The target is a putative flavohemoglobin from Dinoroseobacter, and the sequence used here may be just one domain of it.

Target sequence: MTQDEITLIQRSFSRIFAQKARFGALFYERFFALNPEARAMFQTSITRQSEMLIEALALVVRGMRTDGALPPKALQMAARHGRYGVTPDHYAQMGEALMDTLAEVLGDAFDTETREAWQRAYGRLSEIMIAAAAEPAPDAMAANRNTS

The binder is an antibody Fv, starting from these sequences: VH: QVQLQQSDAELVKPGASVKISCKASGYTFTFSITHWAKQKPEQGLEWIGYIIPYSGSAKYNEKFKGKATLTADKSSSTAYMQLNSLTSEDSAVYFCKRGSWQHWGQGTTLTVSS VL: DIQMTQSPASLSVSVGETVTITCRASENIKGMLAWYQQKQGKSPQLLVYAAKNLADGVPSRFSGSGSGTQYSLKINSLQSEDFGSYYCQHYGSAFQTFGGGTRLEIK

Predicted starting complex, target first:
């Protein structure tokens, strides 16, 4: 990721954060249209899931680095998604829903450069999350198995 | 309306390479993972790997690393699988598929014959 | 790697009978299982996803069930068009695993 791409994402995300409830609702509406079975995998209300999504995105966006490293809390979230059975195909469908929702909420501000920056950032994010979901989180998963 | 149109059957000699195509229509190719599978006659299905078109990332079943190379062309909505150093063990029908379970291509028969 | 053990490998039955095909996973796959029908020379066709959801256009005589490591496809009142091969598939990780298949033949 270049610094210019990070700046485009951070600026566009600030506009989304002001509308976080609307953005989250639109995102999950689109995601579940693509994958109706996925609703059961998220065992909380759409409202709560929308809030958690936006807070997780804010963590990732504010901590973006040119080397692609993610904040520790984002990695913990990825491990939880693995426990819920979130697959690479689910992350791909989330990406499609994310881009469509960005396009609707941002309108003309979601130009070609901004779209490409988000696509690249999501691509890196999804790869890291897919890798983390495939392996147990040592602290959380090991503790659960040993202390239950 | 969703369609995955694969390239025609191939008859090739041992040691050659082939490139099988899978052209997608009726969905957003860029944000769907394309998977590939192998089926030898009278045998089950075996997963080869996937390509993520929006990032260009691929992942492979360890058995197919070095044998298969997966790529995607976003502008033509086409996924490709190249198979190298062909032997008779590579004779099979190869399928592309959209996502975990959603849609399958019609299959491409590869025959490797001396 | 998650292994899928499908049984029986083949089955001879008559039109109108009821058939159950099973798949056992080597570990909990959390219902992330699909069933396919494959006619000779054709691609697999989706019957069931997420263990028990019928795909669009699939007749109600098909049903999927199961959880954890044990899953079943049931076909009630077999029709002549139901003969062919059946496969289960796990998709709960980056790695996908297919069952060995069940060939369903006319008795």

The site on the target is mostly helical and includes Glu37, residues from Thr87 to Met99, and a further stretch from Gln119 to Ile130. Binder residues carry the prefix H: or L: for the heavy or light chain, and target residues carry none. Numbering is sequential along each chain and follows no antibody scheme.

All structures and outcomes here come from computation, not from experiment. Each candidate is built on, and compared with, the best design so far, called the template.

## Candidate 1: H:S57F and L:K30F

The predicted effect of H:S57F with L:K30F on binding is strongly detrimental. Neither H:Ser57 in CDR-H2 nor L:Lys30 in CDR-L1 holds a steady target contact in the template, and with both turned to phenylalanine the complex cannot be placed with confidence. Bulky rings may fit poorly at the rim of the interface, but we cannot tell which replacement is responsible.

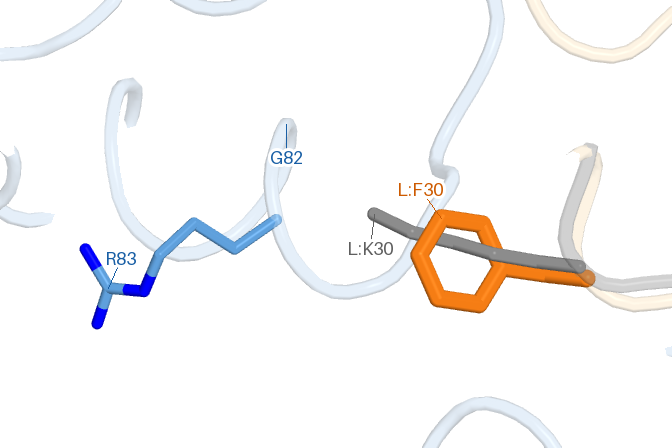
L:K30F near target Gly82 and Arg83, laid onto the template's pose, with the old side chain gray, the new one orange and target residues blue. Here and below, any dashes link polar atoms that lie close in one sampled model; only those that persist from model to model count as bonds in the text.

## Candidate 2: H:S57T

H:S57T gives essentially no change in predicted binding. Threonine keeps the hydroxyl, adds a methyl group and forms a hydrogen bond to Glu127 that serine lacked. An exposed hydrogen bond competes with water, which may explain why it earns so little. The template stays.

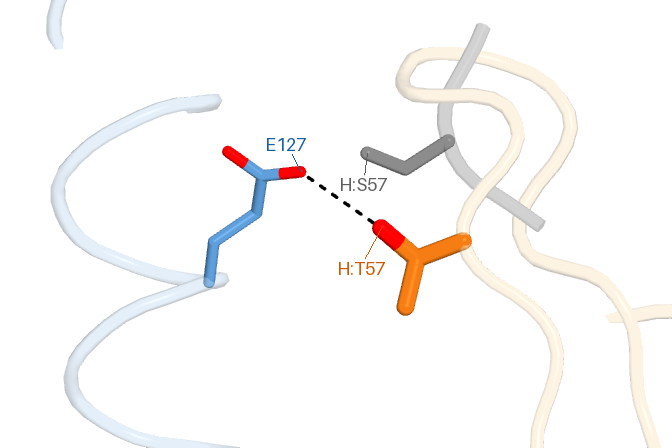
H:S57T beside target Glu127.

## Candidate 3: H:F31G

With H:F31G, the modelled complex seems far more loosely bound. In the template, this CDR-H1 ring lies against Gly95, Glu96, Met99 and Gln119, and without it no reliable pose emerges. A glycine on a target helix leaves room for a large side chain to settle close, here beside a nonpolar methionine. The ring probably serves as an anchor.

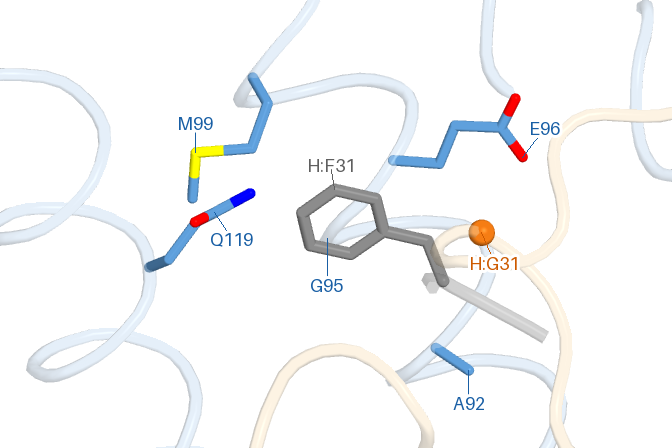
H:F31G with target Ala92, Gly95, Glu96, Met99 and Gln119.

## Candidate 4: L:A50N

The L:A50N variant is predicted to be much less able to bind the target. The methyl group of L:Ala50, in CDR-L2, rests against Glu37, whereas asparagine leaves the binding arrangement uncertain. A larger, polar side chain may be hard to accommodate there.

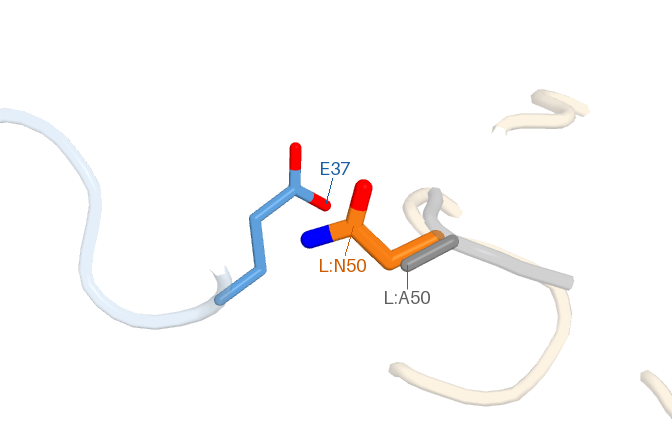
L:A50N near target Glu37, laid onto the template's pose.

## Candidate 5: L:A50Y

The computed effect of L:A50Y on binding is detrimental. Tyrosine still presses against Glu37, as alanine does, so its extra bulk brings no new partner. Both replacements suggest that alanine suits this spot, though size cannot be the whole story, since the larger tyrosine does less harm than asparagine.

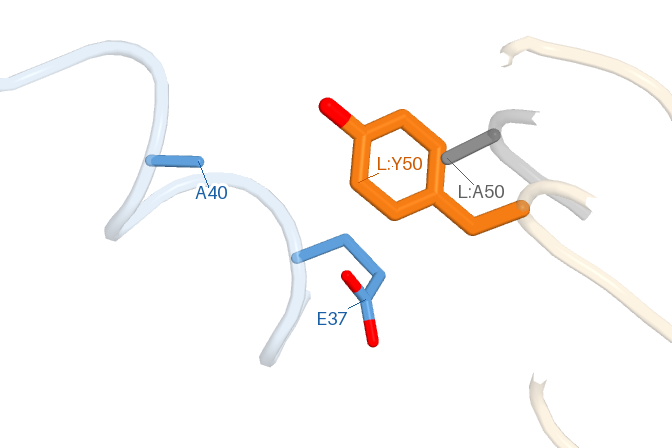
L:A50Y with target Glu37 and Ala40.

## Candidate 6: L:Y49G

L:Y49G makes a much worse binder in the prediction. This framework tyrosine has no lasting contact with the target, yet the glycine version yields no dependable pose. The ring may support the neighboring loops, a role that target contacts would not reveal.

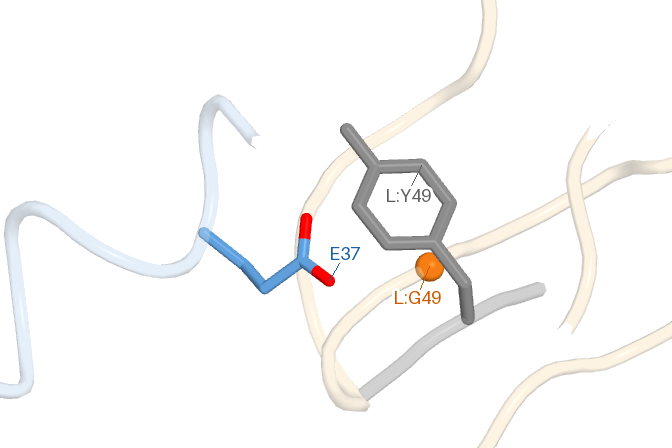
L:Y49G near target Glu37.

## Candidate 7: H:G99S and L:M32K

With H:G99S and L:M32K, the complex is expected to be far more loosely bound. In the template, H:Gly99 in CDR-H3 only grazes Asp89, while L:Met32 in CDR-L1 leans on His90. The variant has no convincing placement. Lysine puts a charge where a nonpolar side chain met the histidine, which could be costly, but this pair alone cannot separate the two effects.

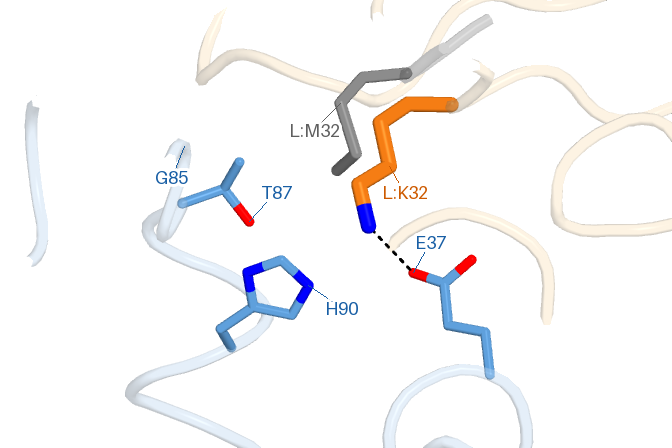
L:M32K with target Glu37, Gly85, Thr87 and His90.

## Candidate 8: H:S100Y

The H:S100Y variant is computed to leave the binder far less able to bind. H:Ser100 in CDR-H3 sits against Asp89 and hydrogen-bonds to it, as does H:His35. With tyrosine, the pose becomes unreliable. Tyrosine also has a hydroxyl, but carries it much farther from the backbone, on a ring that probably does not fit.

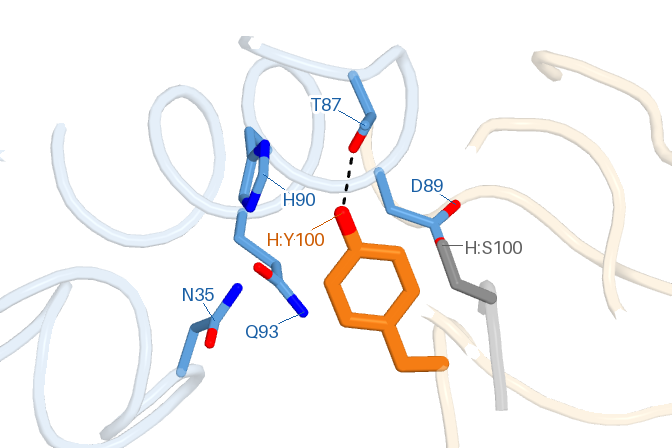
H:S100Y with target Asn35, Thr87, Asp89, His90 and Gln93.

## Candidate 9: L:Y49L

The modelled effect of L:Y49L on binding is unfavorable. Leucine touches Pro36, which tyrosine does not steadily reach, so gaining a contact is no guarantee of improvement. The penalty is milder than with glycine, consistent with leucine supplying part of the ring's structural support.

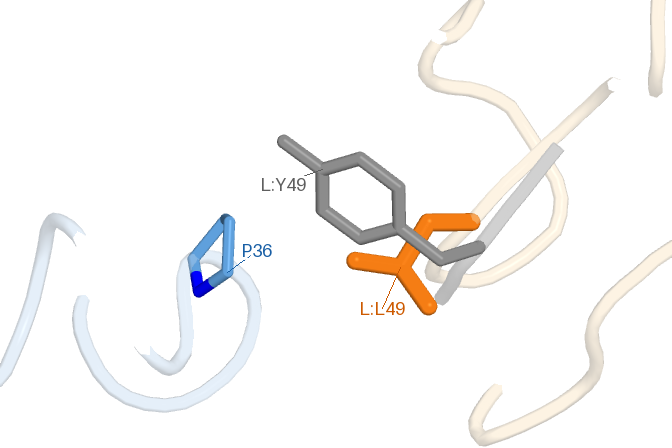
L:Y49L beside target Pro36, with the template binder laid onto the new pose.

## Candidate 10: H:S100I

H:S100I produces a far worse binder by prediction. Isoleucine's branched hydrocarbon cannot reproduce serine's hydrogen bond to Asp89, and no trustworthy pose is found. Together with the tyrosine result, this suggests that the position needs a small side chain with a hydrogen-bond donor close to the backbone.

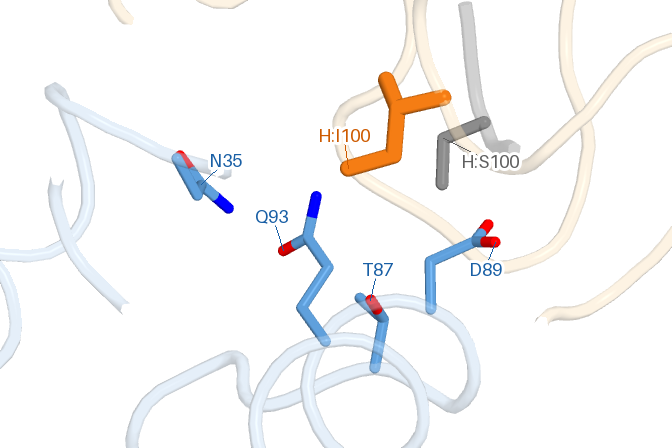
H:S100I with target Asn35, Thr87, Asp89 and Gln93.

## Candidate 11: H:I33L and H:S57K

With H:I33L and H:S57K, the predicted complex seems more tightly bound. Leucine in CDR-H1 keeps isoleucine's contacts with Pro88, Asp89 and Ala92. Lysine reaches Glu127, lying against it and forming a salt bridge where serine had no steady contact. Elsewhere, L:Met32 picks up Met41, and L:Tyr91 loses its hydrogen bond to Glu37.

Charge pairing is an attractive explanation, since threonine's neutral hydrogen bond to the same glutamate made little difference. Neither replacement is tested alone, however, so the credit stays with the pair. Both go into the new template.

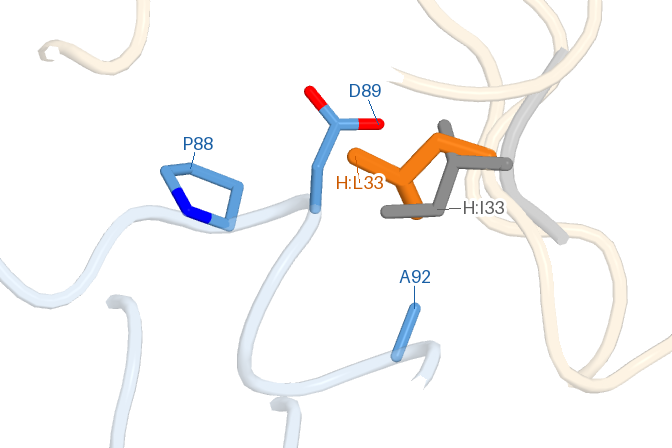
H:I33L with target Pro88, Asp89 and Ala92.

## Candidate 12: H:G99S

The H:G99S variant is predicted to be better able to bind the target. Serine, like glycine, only brushes Asp89, and the contacts change elsewhere. H:Thr28 now meets Glu96 and hydrogen-bonds to it, and H:Tyr54 gains Ala92. Meanwhile, H:Arg98 loses a salt bridge with Glu96, and L:Met32 leaves Met41.

Serine restricts the backbone more than glycine does, so it may steady CDR-H3 and reseat the binder. The result also makes L:M32K the likelier cause of the loss in candidate 7, although the template was different then. H:G99S is carried forward.

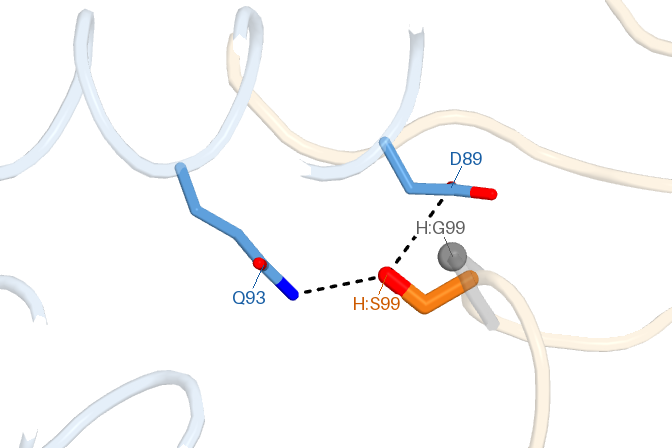
H:G99S near target Asp89 and Gln93.

## Candidate 13: H:Y54K and H:S100Y

The expected effect of H:Y54K with H:S100Y on binding is severely detrimental. In the template, H:Tyr54 in CDR-H2 spreads across Ala92, Tyr122, Gly123 and Ser126 and hydrogen-bonds to Ser126, while H:Ser100 bonds to Asp89. The variant cannot be positioned reliably. Lysine seems a poor substitute for a flat ring on this uncharged patch, but H:S100Y was already very damaging alone and could account for the result.

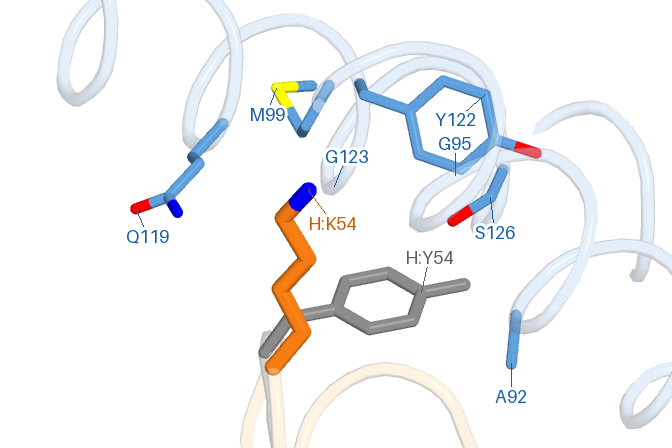
H:Y54K, laid onto the template's pose, with target Ala92, Gly95, Met99, Gln119, Tyr122, Gly123 and Ser126.

## Candidate 14: H:T28N

H:T28N gives a better binder in the prediction. Asparagine at this CDR-H1 position stays against Glu96 but lacks threonine's hydrogen bond to it. The contacts therefore do not explain the gain. The replacement is kept.

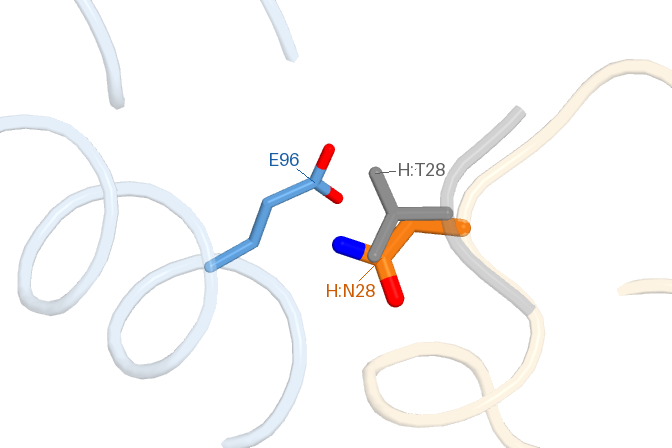
H:T28N beside target Glu96.

## What this target wants

The best design is candidate 14, which combines H:T28N, H:I33L, H:S57K and H:G99S. Its modelled interface is confident, and it is predicted to bind far better than the starting antibody.

Final sequences: VH: QVQLQQSDAELVKPGASVKISCKASGYNFTFSLTHWAKQKPEQGLEWIGYIIPYSGKAKYNEKFKGKATLTADKSSSTAYMQLNSLTSEDSAVYFCKRSSWQHWGQGTTLTVSS VL: DIQMTQSPASLSVSVGETVTITCRASENIKGMLAWYQQKQGKSPQLLVYAAKNLADGVPSRFSGSGSGTQYSLKINSLQSEDFGSYYCQHYGSAFQTFGGGTRLEIK

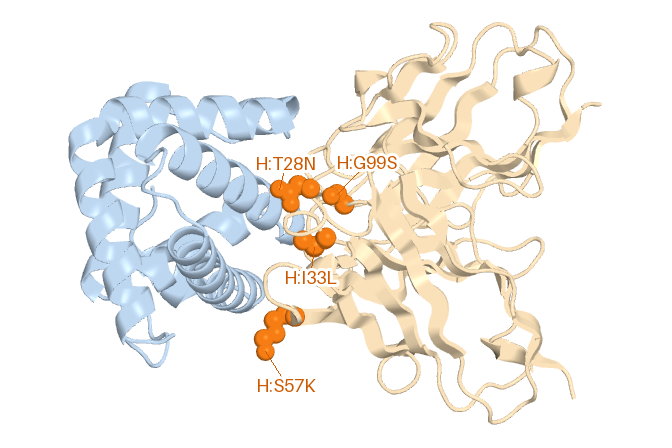
The final complex, with the target pale blue, the binder pale orange and side chains that differ from the start as orange spheres.

The predictions favor an interface carried mainly by the heavy chain. They call for a large nonpolar ring at H:31 over Gly95 and Met99, and a small hydrogen-bond donor at H:100, joining H:His35 at Asp89. H:Tyr54 covers the patch around Gly123 and Ser126, while H:Tyr50 and L:Ala94 meet Pro88, though none of these is tested alone.

Around that core, the predictions favor serine over glycine at H:99 and asparagine over threonine at H:28. They also favor, as a pair, leucine at H:33 against Pro88 and lysine at H:57 opposite Glu127. On the light chain, they prefer alanine at L:50 beside Glu37 and tyrosine at L:49.

They argue against stripping the rings from H:31 or L:49 and against enlarging H:100 or L:50. More tentatively, they disfavor lysine at L:32 and paired phenylalanines at H:57 and L:30.